The target is the host attachment protein from Gammaproteobacteria, possibly one domain of it.

Target sequence: MNQNYIVVADGLRARFFTLQDTPFPEMESGPNLTEVSDLVNSDREQDMWSERKSGRNRSSVSGAAHGYDDHRSQHEEEFVRRFARSIAEEARRLTNGHGANELVLVAQKKTLGHLRNELNGRIRSDVQIRELAKDLSKLSPLEIHAHLAKEKLVPERRSPGER
Starting binder sequence: SEEERRLKRIAKKMVEIVLFLAEKGVDPEEVADLSNQFFSSEIFQRYLALSGLYDFFEGEERKVRKALKEGDVEEAKKHLRRMIEKLEQ

Here is the predicted structure of the unmutated complex.
Amino acid sequence: MNQNYIVVADGLRARFFTLQDTPFPEMESGPNLTEVSDLVNSDREQDMWSERKSGRNRSSVSGAAHGYDDHRSQHEEEFVRRFARSIAEEARRLTNGHGANELVLVAQKKTLGHLRNELNGRIRSDVQIRELAKDLSKLSPLEIHAHLAKEKLVPERRSPGER
Amino acid sequence: SEEERRLKRIAKKMVEIVLFLAEKGVDPEEVADLSNQFFSSEIFQRYLALSGLYDFFEGEERKVRKALKEGDVEEAKKHLRRMIEKLEQ
Repeated sequence: MNQNYIVVADGLRARFFTLQDTPFPEMESGPNLTEVSDLVNSDREQDMWSERKSGRNRSSVSGAAHGYDDHRSQHEEEFVRRFARSIAEEARRLTNGHGANELVLVAQKKTLGHLRNELNGRIRSDVQIRELAKDLSKLSPLEIHAHLAKEKLVPERRSPGER
Repeated sequence: SEEERRLKRIAKKMVEIVLFLAEKGVDPEEVADLSNQFFSSEIFQRYLALSGLYDFFEGEERKVRKALKEGDVEEAKKHLRRMIEKLEQ
């Protein structure tokens, strides 16, 4: 079975997909982008990072009770690297365990950079890696699939009558 | 809309089938795989797009899969029932 894995990630979550045939081939289009694994950064660094996106300088809330962001900034870099490493390890497990030939990475450009660094030396050299520099992490599987198909990273979905 | 109501009825039956299998003691991994297949189907996803309820159902489905992966069938049933209740509104 050809198993292409697709990783859609941002700083808080990574969703791992494969394409599977529809369970209803006579009634709906397929294949379906099916989530087979996900990672959520549940440690305190993720919570603190999320709060920083609220507009105010987060240094005032926790670290900045002391007036500076230095420790928070170091924690953010560690958080991003650690999360990217976790993503790479899960991608390795999926691609090794299922004989995958291809891995599609979908994330913002900076996150892709971290992912490439962490995947280097961890994933089989015969796995083809392709990238899409977009943040699709909040989209539904149908919306993600449409983006991937437009870029020719996955086959288009086809209805029962489109043969 | 009429299409949304039709898809809603089908989505409800999908979740009811998953709940039924969980209640019958089917292997939790198999129940999780089926739930995932139904959730990922075009029928279910189109209902979510039309209804605007993607975030709610994605959250519940993730909890179902997590519970089943951990062997906690009763927790999974709880979330499946929450999904059914939402589909009855």

Every structure and every outcome here comes from a prediction model's judgement of the interface; nothing was measured in the lab.

Imagine a version of this binder that differs from the best design so far, here the starting design, only by S to L at position 40 and I to V at position 43. How would its affinity for the target compare? The binder's S40, in helix 2, rests against the target's T34. Its I43, early in helix 3, lies against the target's E28 and bonds to it through its own backbone.

Much lower affinity is predicted, and the starting design stays the best so far. The model no longer settles on a trustworthy placement, so there are no new contacts to read. Leucine is bulkier than serine and cannot hydrogen-bond through its side chain, which may suit the spot by T34 poorly, but the two swaps were not separated.

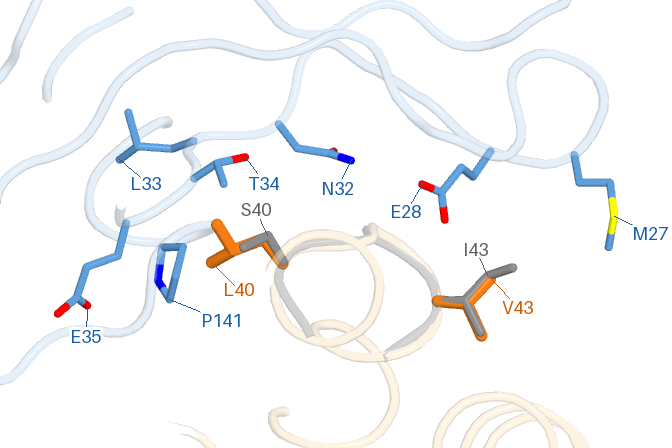
S to L at position 40 and I to V at position 43, laid onto the earlier design's pose, with the old side chains gray, the new ones orange and target residues including E28, T34 and E35 blue. These views use one predicted model apiece and draw its polar contacts as dashes; some don't hold up in repeat predictions, and the text doesn't count them.

Is the pair Q to E at position 45 and R to L at position 62 expected to increase the affinity of the binder for the target? Q45, in helix 3, sits against the target's P141 and L142. R62, in helix 4, lies along the target's D38, but also close to R13, which carries the same positive charge.

No; a large decrease is expected, and the best design so far is unchanged. The predicted complex loses its definition. One possible reason is that glutamate brings a negative charge to a place lined by a proline and a leucine, though the swap at 62 could equally be at fault.

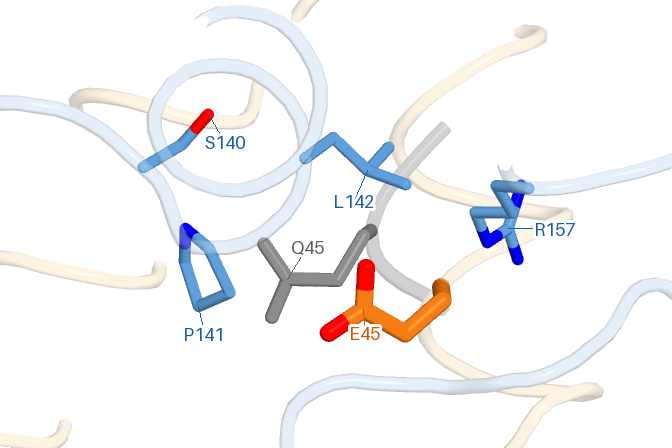
Q to E at position 45, with the target's S140, P141, L142 and R157.

Would you expect S to G at position 41, E to L at position 42 and R to Q at position 62 to loosen this binder's hold on the target? S41, in a loop, touches the target's F24. E42, at the start of helix 3, forms a salt bridge (a pairing of opposite charges) with the target's R157, and its side chain also bonds to S29. Its backbone bonds to E28. R62 still lies between D38 and R13.

Yes, it is predicted to loosen severely, and the variant is dropped. No dependable pose remains. Leucine has no charge to pair with R157, a likely part of the loss, although three swaps came at once.

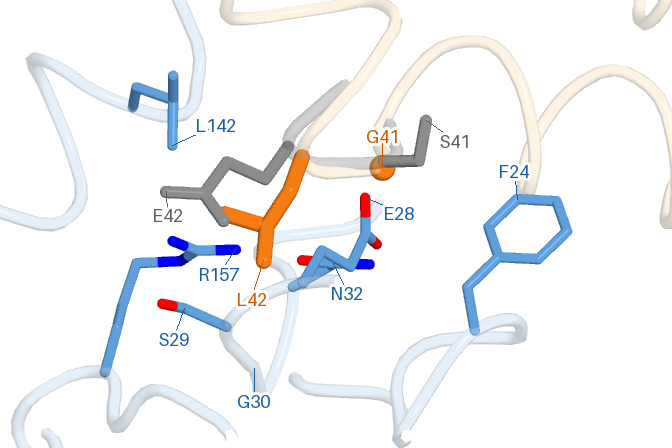
S to G at position 41 and E to L at position 42, laid onto the earlier design's pose, with the target's F24, E28, S29 and R157 among the residues drawn.

Imagine a version of this binder that differs from the best design so far only by I to E at position 43 and R to N at position 46. How would its affinity for the target compare? I43 lies against the target's E28 and bonds to it through its backbone. R46, one turn further along helix 3, only grazes the target's L142.

Far lower affinity is predicted, so nothing carries forward. The model cannot place this version with confidence. Glutamate at 43 would bring a negative charge towards E28, which is also negative, and repulsion is a plausible cause. The part played by position 46 is unknown.

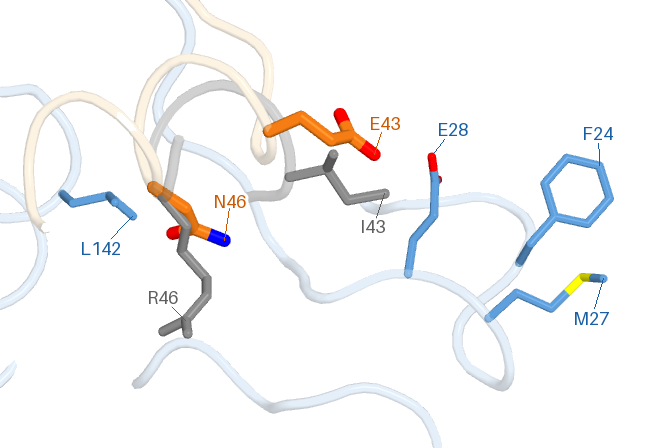
I to E at position 43 and R to N at position 46, with the target's F24, M27, E28 and L142.

Is the pair M to L at position 14 and E to L at position 58 expected to increase the affinity of the binder for the target? M14, in helix 1, rests on the target's F24. E58, in helix 4, has a salt bridge with the target's R13 but also sits near E35, a residue of its own charge.

Yes, an increase is expected, and this variant becomes the best design so far. L14 keeps the contact with F24, while L58 makes only slight contact with R15 and E35. Nearby, the binder's F38 now also reaches P23 and I43 reaches F24, while E42 loses its side-chain bond to S29. Removing the like charge beside E35 may help offset the lost salt bridge, but the gain belongs to the pair.

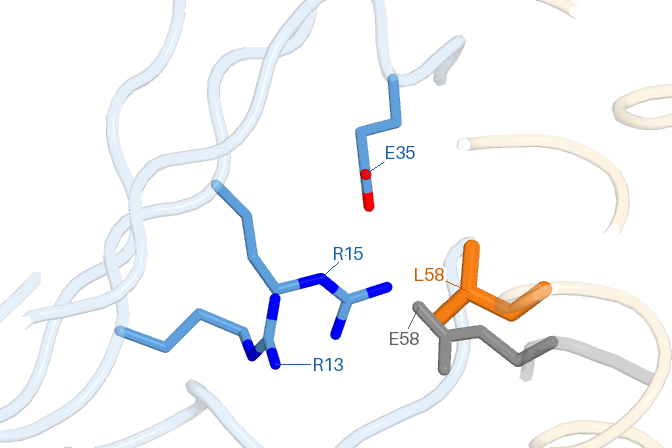
E to L at position 58, with the target's R13, R15 and E35.

Would you expect L to D at position 58, R to S at position 62 and K to H at position 66 to loosen this binder's hold on the target? All three sit in helix 4. L58 makes slight contact with R15 and E35. R62 now has salt bridges with the target's E35 and D38, while lying near the positive R13 and R15. K66 has no steady contact.

Yes, it is predicted to loosen greatly, and the best design so far stands. The pose is not reliable enough to show what the new residues do. The contacts alone do not say which swap, or which combination, is responsible.

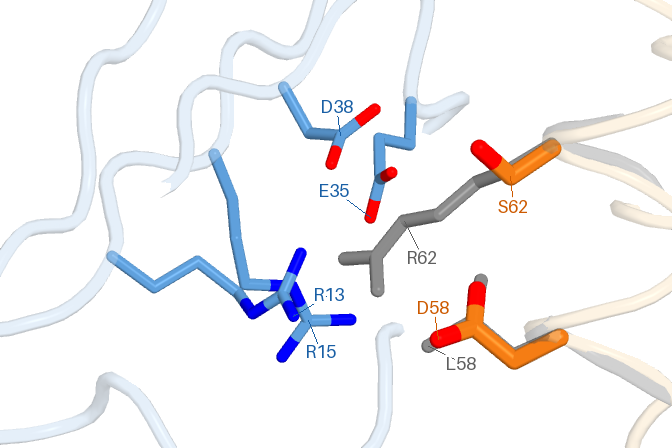
L to D at position 58 and R to S at position 62, laid onto the earlier design's pose, with the target's R13, R15, E35 and D38.

Imagine a version of this binder that differs from the best design so far only by S to N at position 40 and L to D at position 58. How would its affinity for the target compare? S40 rests against the target's T34, and L58 lightly meets R15 and E35.

Much lower affinity is predicted, and the variant is set aside. Its arrangement on the target is left uncertain. Asparagine is polar like serine but larger, so size at position 40 may matter; the swap at 58 prevents a firm conclusion.

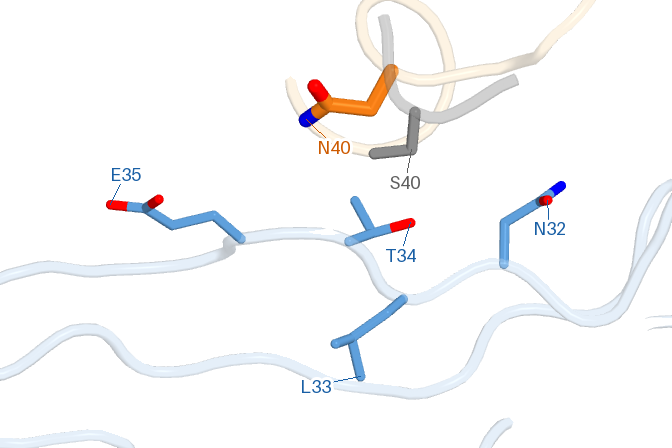
S to N at position 40, with the target's N32, L33, T34 and E35.

Is the pair F to Y at position 38 and S to N at position 40 expected to increase the affinity of the binder for the target? Both residues are in helix 2. F38 lies on the target's P23 and F24, and S40 on T34.

No; a large decrease is expected, and the best design so far is kept. Again the model offers no pose worth trusting. Tyrosine is still aromatic and differs from phenylalanine by one hydroxyl group, so the larger side chain at 40 is a reasonable suspect, though not a proven one.

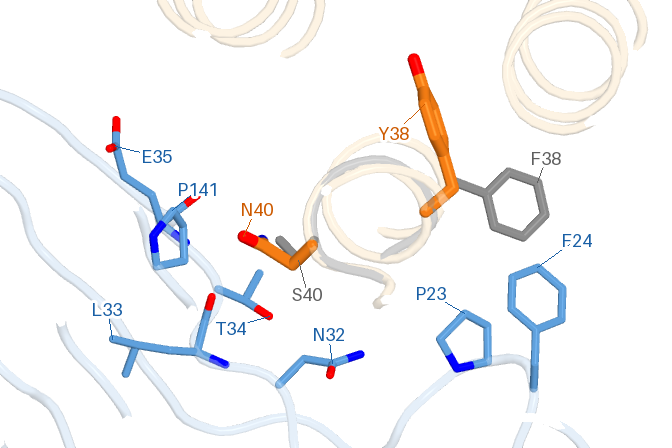
F to Y at position 38 and S to N at position 40, laid onto the earlier design's pose, with the target's P23, F24, T34 and E35 among the residues drawn.

Would you expect S to M at position 40 and S to M at position 41 to loosen this binder's hold on the target? S40 touches the target's T34, and S41, next to it in the loop, touches F24.

Yes, it is predicted to loosen badly, and neither swap is carried forward. The binding mode becomes unclear. Two small polar residues have become long, greasy ones, and the added bulk may not fit, though the pair cannot be split into separate effects.

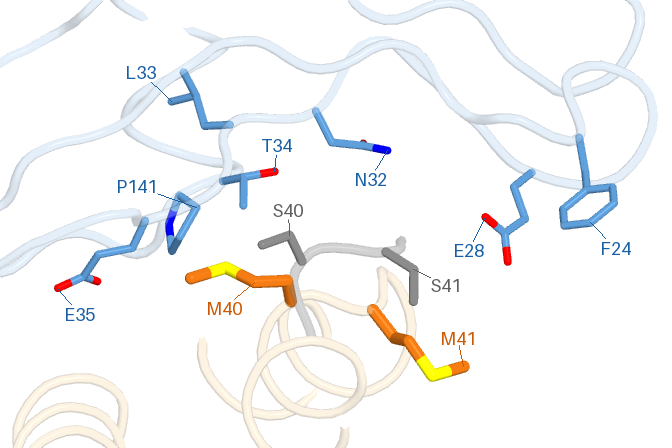
S to M at positions 40 and 41, with the target's F24, E28, T34, E35 and P141 among the residues drawn.

Imagine a version of this binder that differs from the best design so far only by E to I at position 42 and L to K at position 58. How would its affinity for the target compare? E42 pairs with the target's R157, its side chain bonds to the backbone of S29, and its own backbone bonds to E28. L58 has only slight contact with R15 and E35.

Far lower affinity is predicted, and the best design so far remains. No firm interface is predicted. Isoleucine cannot replace the charge that met R157, which probably hurts; lysine at 58 may add to the trouble.

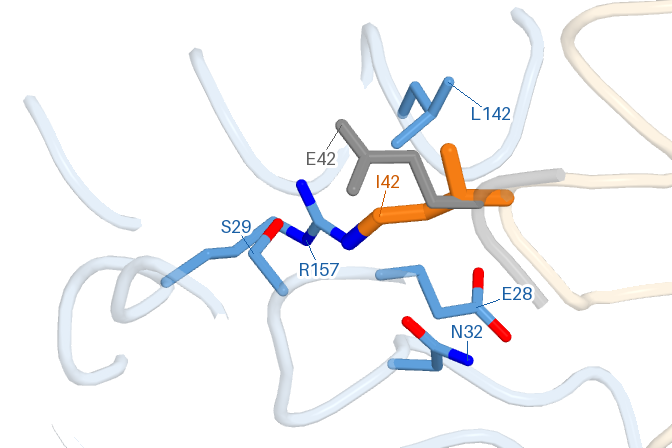
E to I at position 42, with the target's E28, S29, N32, L142 and R157.

Is the pair E to Q at position 42 and R to F at position 62 expected to increase the affinity of the binder for the target? E42 holds the same contacts with R157, S29 and E28. R62 has salt bridges with E35 and D38 and lies close to R13 and R15.

No; a large decrease is expected, so the design does not move. The predicted placement falls apart. Glutamine is close to glutamate in size and still polar, but it has no charge, so the lost salt bridge with R157 may matter. Phenylalanine also removes the charge at 62, and the two effects are tangled.

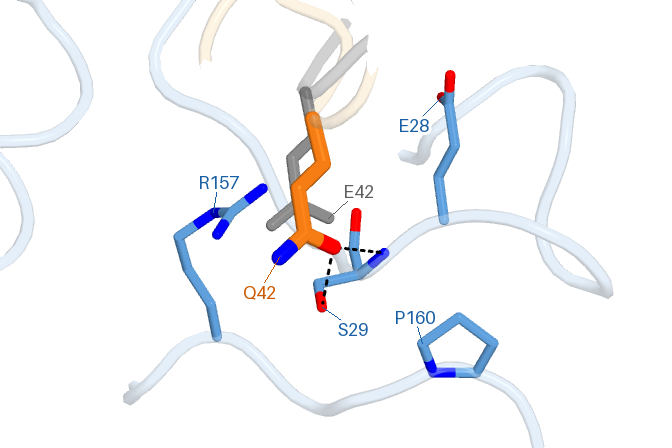
E to Q at position 42, with the target's E28, S29, R157 and P160.

Would you expect L to M at position 14 and R to S at position 62 to loosen this binder's hold on the target? L14 rests on the target's F24 from helix 1. R62 has its salt bridges with E35 and D38.

Yes, it is predicted to loosen a great deal, and the best design so far keeps L14 and R62. The model gives no settled pose. Since methionine at 14 also touched F24 in the starting design, the contacts do not explain so large a drop.

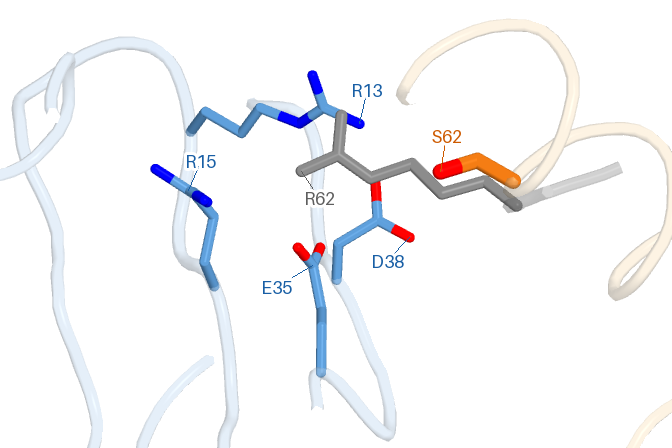
R to S at position 62, with the target's R13, R15, E35 and D38.

Imagine a version of this binder that differs from the best design so far only by L to D at position 58, K to H at position 66 and K to R at position 69. How would its affinity for the target compare? L58 lightly meets R15 and E35. K66 and K69, further along helix 4, have no steady contact with the target.

Higher affinity is predicted, and this becomes the best design so far. H66 now hydrogen-bonds to the target's D38 and R69 comes within slight reach of V36, while D58 sits near the like-charged E35. The binder's R65 loses its salt bridge with E35. The new bond from H66 may help, but the three swaps share the credit.

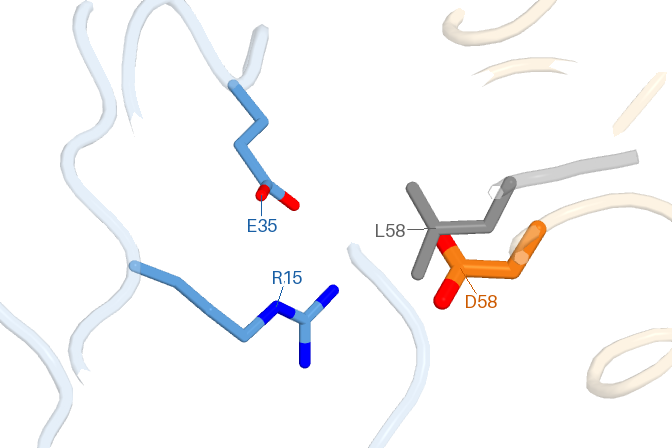
L to D at position 58, with the target's R15 and E35.

Is the pair F to W at position 38 and S to K at position 41 expected to increase the affinity of the binder for the target? F38 lies on the target's P23 and F24, and S41 touches F24.

No; a large decrease is expected, and the best design so far is unchanged. K41 does gain a salt bridge with the target's E28, but W38 has no steady contact, L14 comes away from F24, and E42 loses its backbone bond to E28. Tryptophan may simply be too large here, and one new charge pair does not make up for the losses.

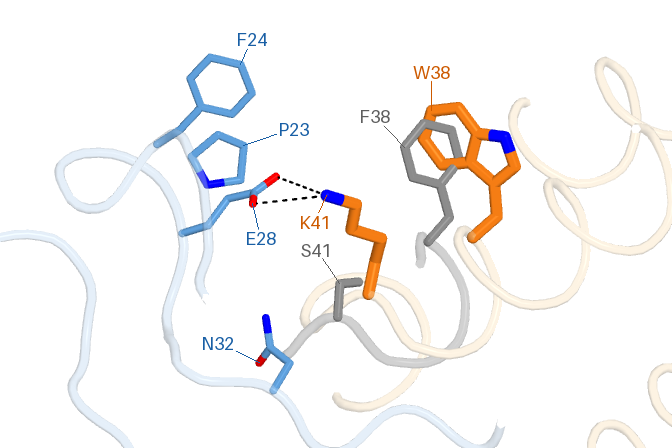
F to W at position 38 and S to K at position 41, with the target's P23, F24, E28 and N32.

Would you expect F to Y at position 38 and R to S at position 62 to loosen this binder's hold on the target? F38 lies on P23 and F24. R62 has salt bridges with E35 and D38 but sits close to the positive R15.

No, it is predicted to tighten it, and this variant is the new best design so far. Y38 keeps its place on P23 and F24, and S62 hydrogen-bonds to D38. The binder's S40 now bonds to the backbone of E35, while N36 gives up its own bond there. Tyrosine keeps the aromatic ring, and serine keeps a polar link to D38, which may be why the pair is tolerated; which one brings the gain is not known.

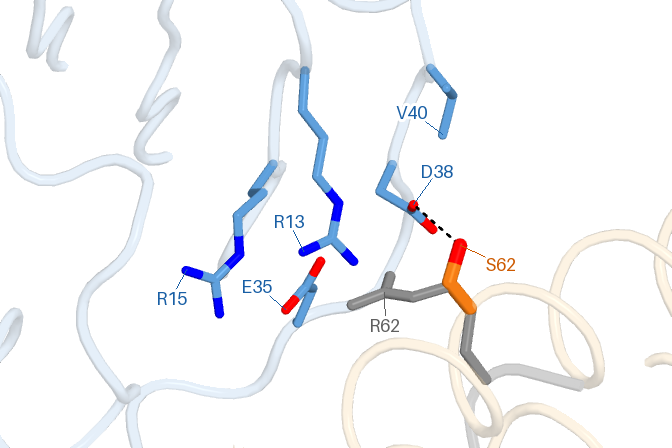
R to S at position 62, with the target's R13, R15, E35, D38 and V40.

Imagine a version of this binder that differs from the best design so far only by R to I at position 46 and R to T at position 65. How would its affinity for the target compare? R46 only grazes L142. R65, in helix 4, forms salt bridges with the target's E35 and D38 and lies along S37, though close to the positive R13.

Much lower affinity is predicted, and both arginines stay. No convincing pose is left. Threonine carries no charge, so losing the pairing with E35 and D38 is the likelier cause, but position 46 changed too.

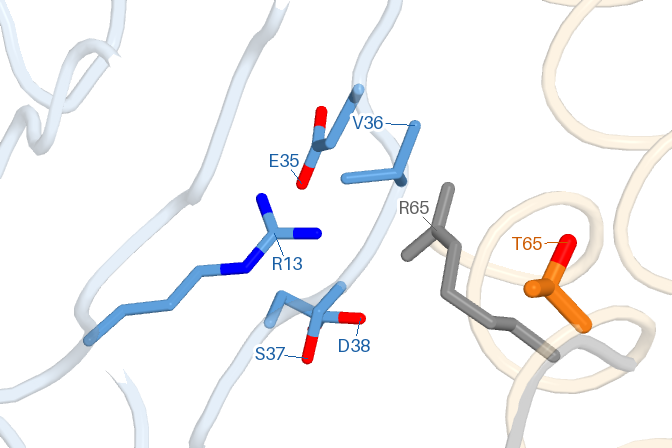
R to T at position 65, laid onto the earlier design's pose, with the target's R13, E35, V36, S37 and D38.

Is the pair S to Y at position 40 and G to A at position 59 expected to increase the affinity of the binder for the target? S40 touches T34 and its side chain bonds to the backbone of E35. G59, in helix 4, has no steady contact with the target.

No; a large decrease is expected, and the best design so far holds. Y40 touches T34, E35 and P141, more of the target than serine did, yet the binder's R65 no longer lies along E35 and S37. Tyrosine's bulk may disturb its surroundings. A59 makes no steady contact either, so any effect it has would be indirect.

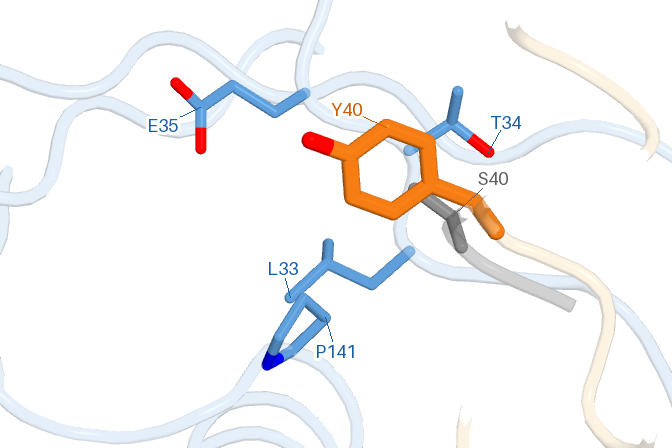
S to Y at position 40, with the target's L33, T34, E35 and P141.

Would you expect Y to L at position 54 and D to Y at position 58 to loosen this binder's hold on the target? Both are in helix 4. Y54 hydrogen-bonds to the target's R15 and lies on L139, S140 and P141. D58 has a salt bridge with R13, although E35 is close by.

Yes, it is predicted to loosen, clearly but less drastically than a collapse of the pose, and the swaps are not kept. L54 has no steady contact. Y58 hydrogen-bonds to R15, but the salt bridge with R13 is gone. Leucine cannot make the polar bond that Y54 made, which probably contributes.

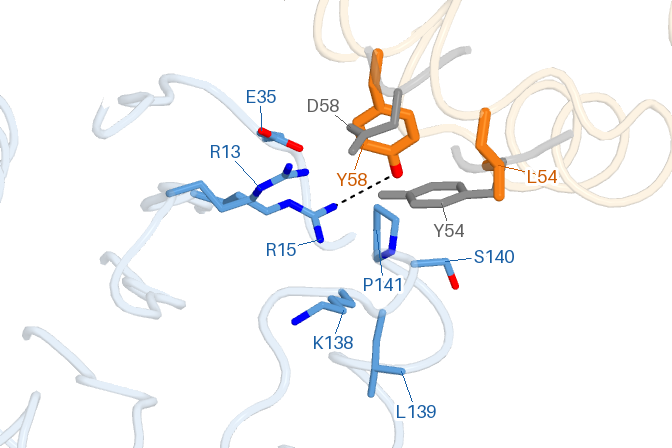
Y to L at position 54 and D to Y at position 58, with the target's R13, R15, E35, S140 and P141 among the residues drawn.

The best design overall is therefore the one that pairs Y38 with S62, predicted to bind far better than the starting design.

Final binder sequence: SEEERRLKRIAKKLVEIVLFLAEKGVDPEEVADLSNQYFSSEIFQRYLALSGLYDFFDGEESKVRHALREGDVEEAKKHLRRMIEKLEQ

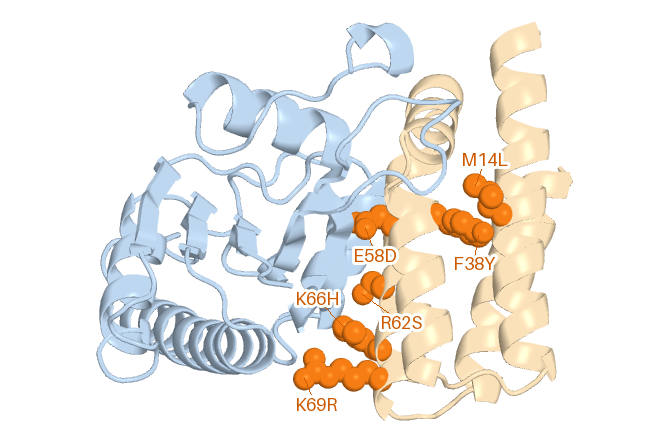
The whole final complex, with the target pale blue, the binder pale orange and the side chains that differ from the start shown as orange spheres.

What does this target want from a binder? The predictions favor an aromatic side chain at 38, resting on the target's P23 and F24: phenylalanine and tyrosine both appear in favored designs, while tryptophan lost its contact in the one variant that had it. Leucine at 14 supports the same patch. At 40 they favor a small polar residue; leucine, asparagine, methionine and tyrosine all came with large predicted losses, though always beside another swap. S41 is also best left alone on this evidence.

At 42 the predictions favor glutamate, which meets the positive R157; leucine, isoleucine and glutamine all fared badly in company. I43 and Q45 are worth keeping, and adding a negative charge at either looks risky. Y54 seems to earn its place through both its bond to R15 and its contact around P141.

Along the rest of helix 4, the target offers alternating charges: R13 and R15 beside E35 and D38. R65 answers the negative pair, S62 and H66 reach D38, and D58 meets R13. Here context matters most. Aspartate at 58, serine at 62 and histidine at 66 each appear in both favored and failed combinations, so none is a safe swap by itself. What the predictions advise avoiding is bulk at 40, a lost charge at 42 or 65, and the assumption that one new contact will pay for several old ones.